# Reading the interface between a minibinder and an aminotransferase

The target was a class I/II-fold, pyridoxal phosphate-dependent aminotransferase from Chryseobacterium, possibly just one domain of it.

Target sequence: MGNGSDELIDLIIKVFCEPKNDSILMMNPSFAMYGFYASVNGNDVLLLDLDENFEIDKEEFLKITNEKQPKVFFLCSPNNPTGNSVEDIEFYIQNFDGIVVVDEAYIEFSEKESCIDLLEKYSNLIVLQTFSKAWGMAGARVGTAYSSKKSPGSLTVLKPLTM

The binder was a helical protein of 74 residues.

Starting sequence: MSEFEKMIEKHYKELKKIKDSNKKEVREATLNVINEYMKAIYEMEDDEEAEILLKLLLYLLEKFKKRLKRLRKQ

Predicted starting complex, target first:
Amino acid sequence: MGNGSDELIDLIIKVFCEPKNDSILMMNPSFAMYGFYASVNGNDVLLLDLDENFEIDKEEFLKITNEKQPKVFFLCSPNNPTGNSVEDIEFYIQNFDGIVVVDEAYIEFSEKESCIDLLEKYSNLIVLQTFSKAWGMAGARVGTAYSSKKSPGSLTVLKPLTM
Amino acid sequence: MSEFEKMIEKHYKELKKIKDSNKKEVREATLNVINEYMKAIYEMEDDEEAEILLKLLLYLLEKFKKRLKRLRKQ
């Protein structure tokens, strides 16, 4: 079984995106599970190709957002697999007409502060974290369910299967 | 009332509202629930309580998903 953040990603897509009609936006390259779960839900996956410094082209972001109107934008920061944090993250939150999901699964490896405090400022923001206490232990306890005891476990990064 | 107990109460309150919720209400609740639970779990010192809250969050989101599926069929 994968970690709990994968379940959250899947559920976020299924709640906010209508099958066949809605799309998500994500960086390319980035965590493949965003695209996988969107495709399973029948949603188009729009890609922002990162430049040679693994940074987003803001003009392409604005163009795609305006023209295609994706419902959810996944920002993996630090980004899997490139390792860098997304610069100017508030710009994307402010200029996206939909739900911005900042995936901080790797925040403990970042020099930047978490976006968790921005939740007070932005109503269209979701911040995902690997909760080492909860997710690590929940991953180890998945078979014990929410009413049972725990075993310490390791965080598991699910690698996507190619389709 | 502890933060854990407040979140347990919120869990049952949200469960009761689902059957009468429309799509917009389900989506607004999803955003609110994710953010409140994630913050509570992040700040929680007791590992067992944090795990319980995470499971409750996932259970609520599954119910929200199922409600949306039902609404789409109508």

The target's site combined helical residues such as L8, L11, V15 and F16 with strand residues I99 and L125 to L128, bordered by loops carrying E18, K71 and F131. Binder helix 2 lay across the strands and F16, while helix 3 followed the target helix bearing L8 and L11.

All structures and binding outcomes here were computed, not measured. Each mutant was built from and compared with the best design so far, called the current lead. The modelled pose generally shifted between mutants, complicating any explanation.

## 1. R27E/L31I

In helix 2, R27 touched target F16, hydrogen-bonded to the V15 backbone and formed a salt bridge with E18. Binder L31 rested on target I99 and I126. Swapped into the starting design, R27E/L31I greatly boosted predicted binding, and this mutant became the current lead.

E27 still touched target F16 but paired with K71, while I31 added F16 to the leucine's contacts. Binder N35 gained a hydrogen bond to the target's V127 backbone, although binder K23 and K39 lost salt bridges. The new charge pairing or fuller hydrophobic packing may have helped, but neither substitution was tested alone.

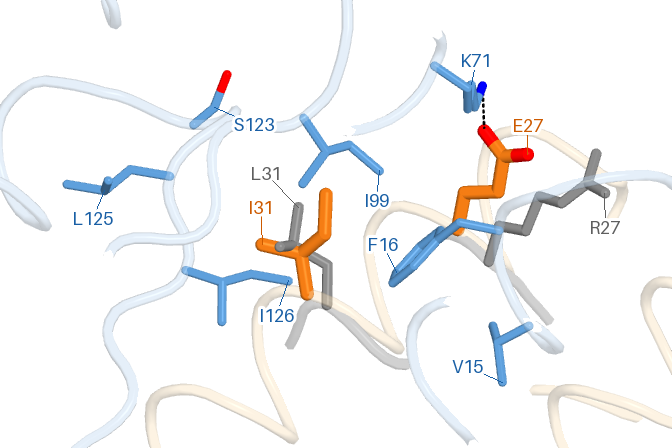
R27E/L31I near target F16, K71, I99 and I126, with old side chains gray, new ones orange and target residues blue. Only one of the repeated predictions is pictured each time, with dashes for its possible hydrogen bonds; a bond that most other predictions lack is treated as absent in the text.

## 2. M38Y

M38, in helix 2, nestled against target L8, L128, Q129 and W135. What M38Y did to predicted binding was weaken it sharply.

Tyrosine kept those neighbors and added target F131, but binder L57 lost touch with target L8. A rigid ring with a hydroxyl probably fitted this largely nonpolar spot less well than flexible methionine.

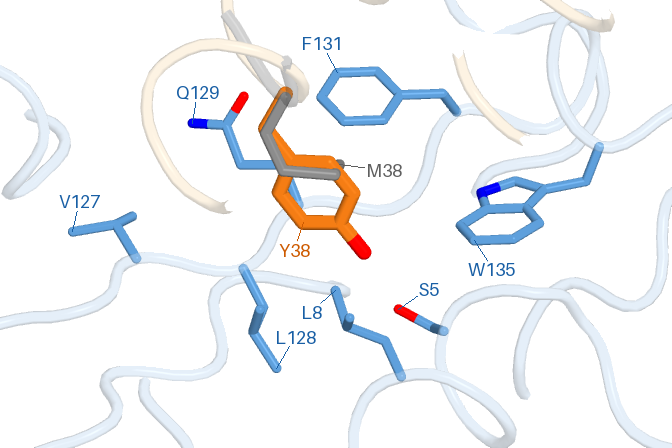
M38Y among target L8, L128, Q129, F131 and W135, with the earlier binder superimposed on the new pose.

## 3. L54W

L54, in helix 3, lay against target G4. No real effect on affinity was expected from L54W, and the current lead stayed.

Tryptophan also reached target L8 and W135, while binder L58 lost contact with L8. There seemed to be room for the ring, but its gains may have been offset next door.

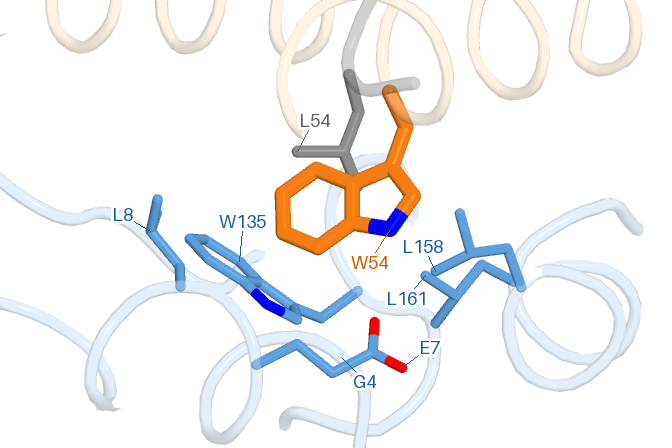
L54W beside target G4, L8 and W135.

## 4. N35V

N35, in helix 2, touched target L119 and hydrogen-bonded to the backbone of L125 and V127. The binder bearing N35V was predicted to stick far less well than the current lead.

Valine retained the L119 contact, but its side chain cannot form hydrogen bonds. The target strand's backbone probably needed a polar partner, and salt bridges gained at target E18 did not compensate.

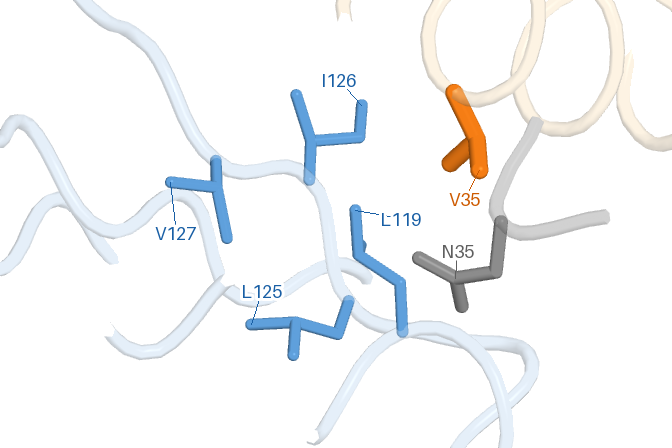
N35V next to target L119, L125 and V127.

## 5. L61F

L61, in helix 3, leaned on target L11. In comparison to the current lead, the binder carrying L61F showed a loss of predicted affinity.

Phenylalanine touched target V15 as well as L11, but binder L57 and L58 both came away from target L8. The larger ring may have disturbed how the helices nested.

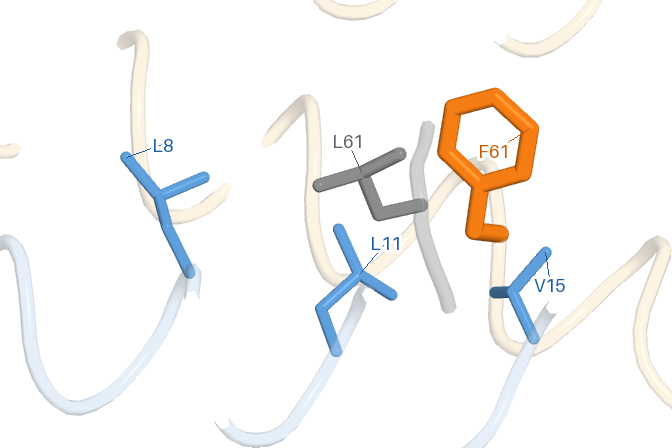
L61F near target L8, L11 and V15.

## 6. L54I/L57R

Along helix 3, L54 contacted target G4 and L57 contacted target L8. Introduced together, L54I/L57R severely impaired predicted binding.

No reliable pose emerged, so the new contacts were unknown. Placing a charge against nonpolar L8 was a plausible cause, but the isoleucine could also have contributed.

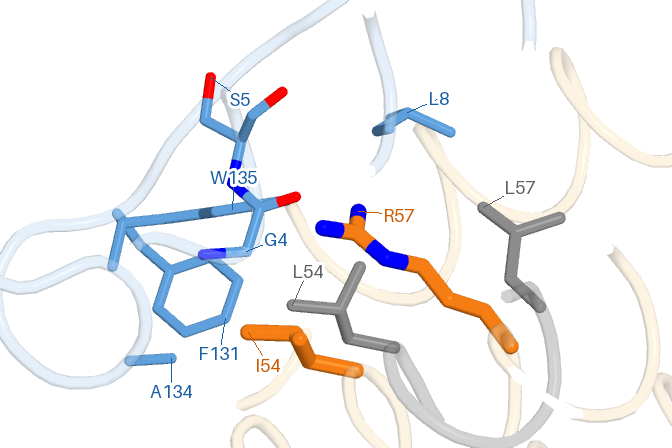
L54I/L57R placed on the earlier design's pose, near target G4, L8 and W135.

## 7. I41S

I41, in helix 2, sat against target F131. What I41S did to modelled binding was weaken it.

Serine only grazed that ring. Losing hydrophobic cover for F131 probably outweighed a new hydrogen bond between binder E28 and target S123.

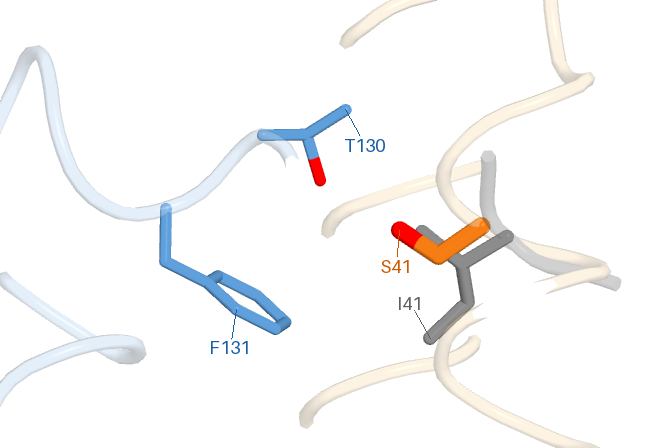
I41S beside target T130 and F131.

## 8. I31W

I31 fitted among target F16, I99 and I126. The computed effect of I31W on affinity was strongly detrimental.

Tryptophan kept F16 and I99 but exchanged I126 for target G98 and N124. Binder N35 also lost its hydrogen bonds to the target backbone, suggesting that the bulky ring pushed helix 2 off its seat on the strand.

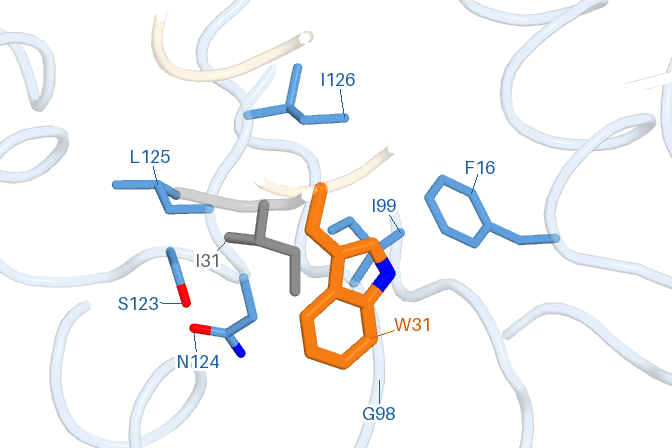
I31W among target F16, G98, I99, N124 and I126.

## 9. N35S/D47V

N35 bonded to the target backbone at L125 and V127, while D47, in helix 3, touched target K133. The binder bearing N35S/D47V was expected to hold the target much more weakly than the current lead.

Serine kept the bond to L125 but not to V127, and V47 lay against target A134 and W135. An incomplete backbone pairing would agree with the N35V result, though D47V could have shared the blame.

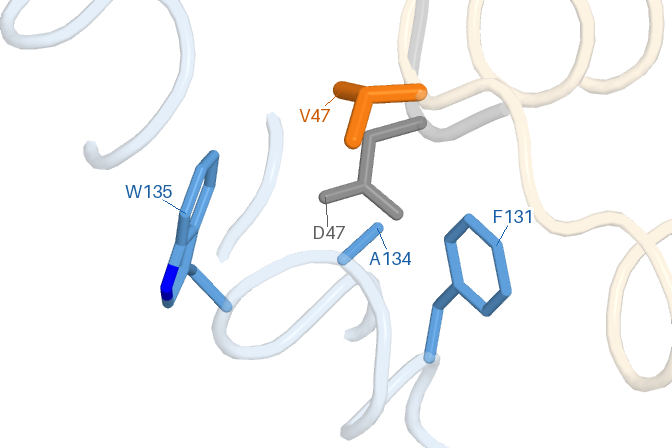
D47V near target F131, A134 and W135, with the earlier binder superimposed on the new pose.

## 10. I34A

I34, in helix 2, contacted target F16 and I126. Relative to the current lead, the binder carrying I34A lost predicted affinity.

Alanine touched I126 but no longer reached F16. Its lone methyl group probably left this hydrophobic patch underfilled.

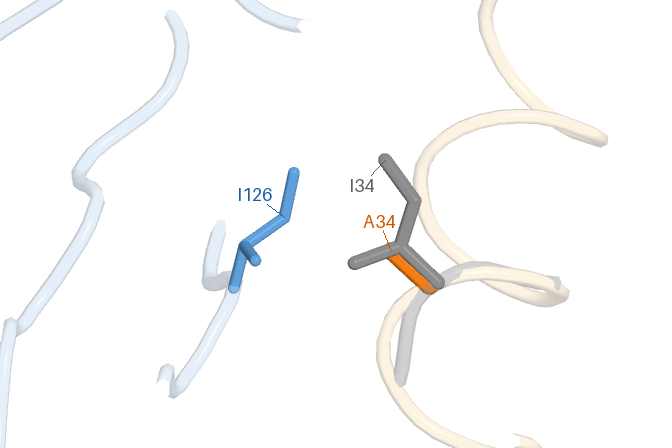
I34A beside target I126, with the earlier binder overlaid on the new pose.

## 11. D47E/K65A

In helix 3, D47 touched target K133, and K65 lay along target K14 and V15. Swapped in together, D47E/K65A improved predicted binding, and this mutant became the current lead.

E47 only brushed target S148, while A65 kept the K14 contact. Removing a positive charge beside a target lysine may have helped, but the contacts offered no clear explanation and neither substitution was isolated.

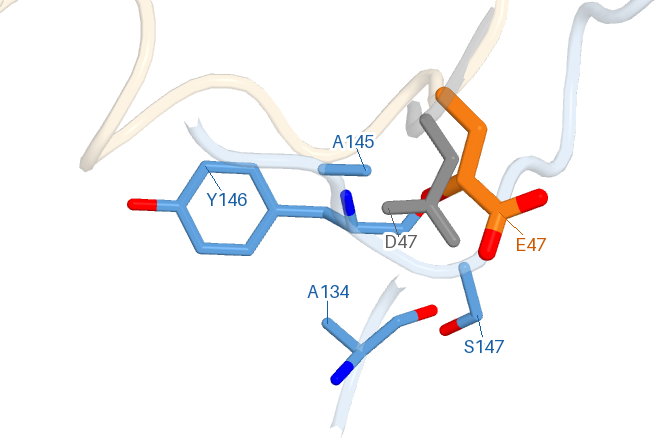
D47E near target A134, Y146 and S147, with the earlier binder overlaid on the new pose.

## 12. D46Y

D46, in the loop before helix 3, had no lasting contact with the target. What D46Y did to predicted binding was leave it essentially as it was, so it was not kept.

Tyrosine just skimmed target F131, and contacts elsewhere were both gained and lost. The position seemed too peripheral for a ring to add much.

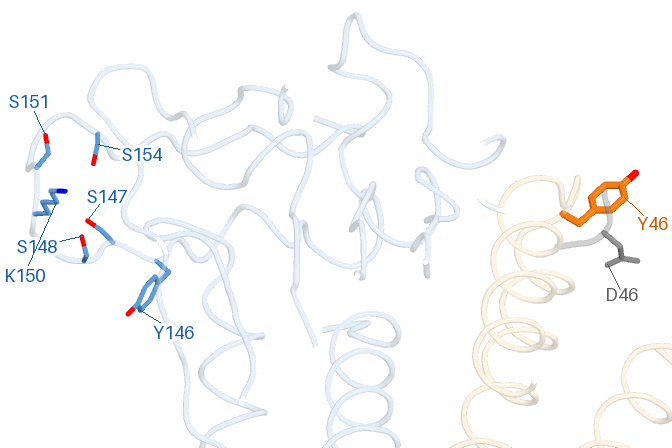
D46Y near target Y146, S147 and S148.

## 13. E43M/E62Q

E43, in helix 2, made no steady target contact, while E62, in helix 3, touched target L11. The predicted effect of E43M/E62Q on affinity was severely detrimental.

M43 remained unengaged and Q62 still touched L11, although binder L58 lost its own L11 contact. These small changes did not explain so large a drop. Both substitutions removed a negative charge, but whether that mattered was unresolved.

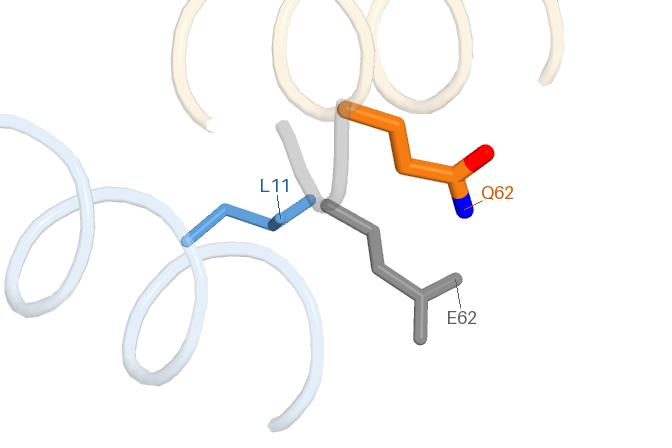
E62Q beside target L11.

## 14. L58E

L58, in helix 3, spanned target E7, L8 and L11. The binder bearing L58E was predicted to stick about as well as the current lead, which was retained.

Glutamate kept only L11, while binder L54 picked up target L8. That neighbor may have compensated, and position 58 was perhaps exposed enough to accept a charge.

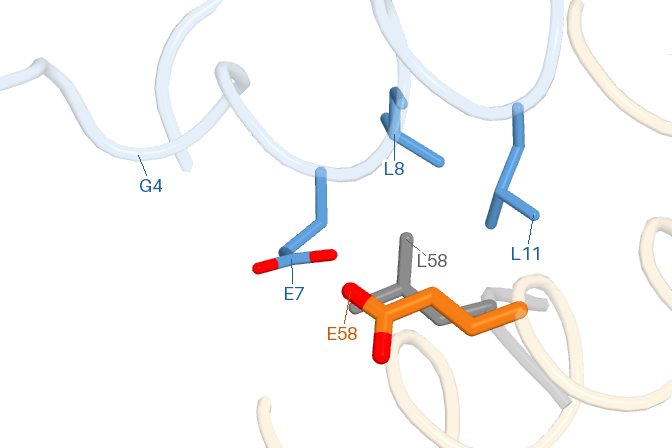
L58E near target E7, L8 and L11.

## 15. D46N

The loop residue D46 had no consistent partner on the target. Compared with the current lead, the binder carrying D46N showed no real change in computed affinity and was set aside.

Asparagine found no partner either. Together with D46Y, this suggested that the charge here mattered little.

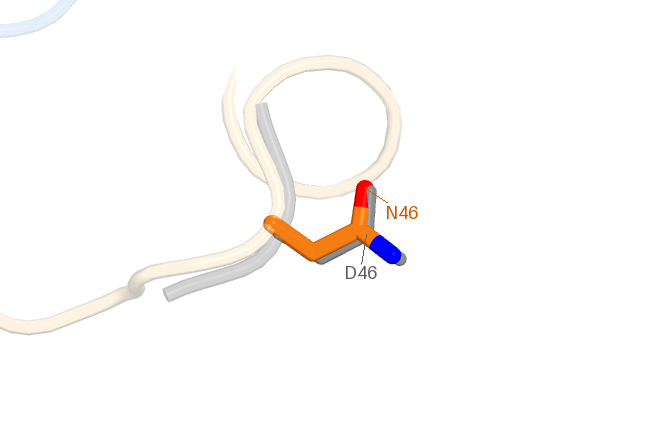
D46N with the earlier binder superimposed on the new pose and no target residue near enough to draw.

## 16. F4M

F4, in helix 1, made no persistent contact with the target. Swapped into the current lead, F4M left predicted binding about the same and was not carried forward.

Methionine likewise stayed clear of the target, as might be expected for a helix outside the interface.

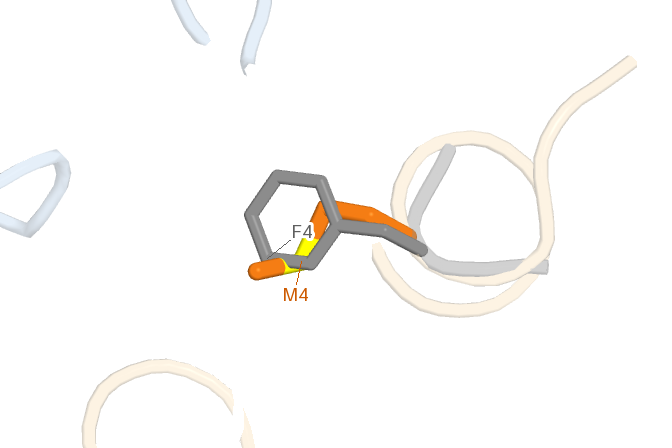
F4M with the earlier binder overlaid on the new pose and no target residue within drawing range.

## 17. L68M

L68, in helix 3, rested on target V15. What L68M did to predicted binding was strengthen it greatly, making this mutant the current lead.

Methionine also rested on V15. Elsewhere, binder E47 reached target K133, and binder K23 no longer sat close to the like-charged target K71. The flexible side chain may have allowed a more favorable pose, since the local contact alone did not explain the gain.

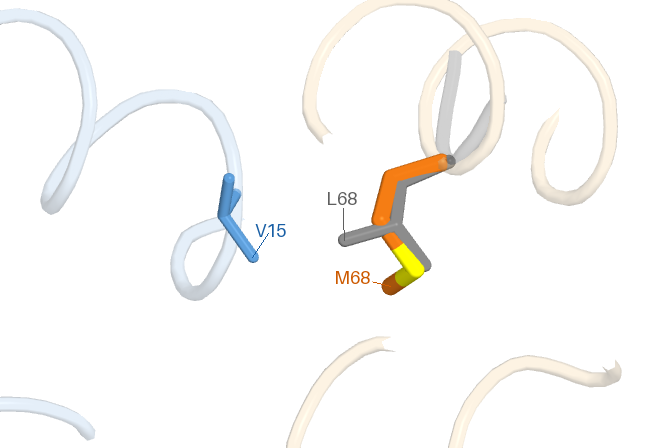
L68M beside target V15, with the earlier binder superimposed on the new pose.

## What this target wants from a binder

The best design overall carried R27E/L31I/D47E/K65A/L68M. It had a confidently modelled interface and was predicted to bind far better than the starting design.

Final sequence: MSEFEKMIEKHYKELKKIKDSNKKEVEEATINVINEYMKAIYEMEDEEEAEILLKLLLYLLEKFAKRMKRLRKQ

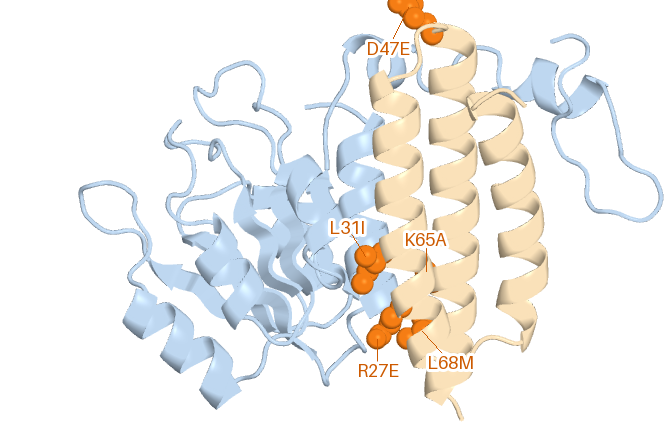
The final complex, with the target pale blue, the binder pale orange and side chains changed from the start as orange spheres.

The predictions favored a closely fitted hydrophobic face on helix 2: binder I31 and I34 over the target's I126 patch, flexible M38 against L128, and I41 on F131. Within that face, they favored asparagine at binder position 35, whose amide could pair with the target backbone at L125 and V127.

On helix 3, they favored leucine at 61 against target L11 and methionine at 68 against target V15. Binder L57 on target L8 and E27 opposite target K71 also looked worth keeping, as did E47 and A65, though the evidence for each came from paired substitutions. Binder positions 4, 46, 54 and 58 tolerated the single substitutions tried.

The predictions argued against aromatic rings at 31, 38 and 61, small side chains at 34 and 41, and giving up the hydrogen bonds at 35. They also disfavored the combinations L54I/L57R and E43M/E62Q. Touching more of the target was not enough by itself: the favored side chains appeared to fill their own space while leaving their neighbors well seated.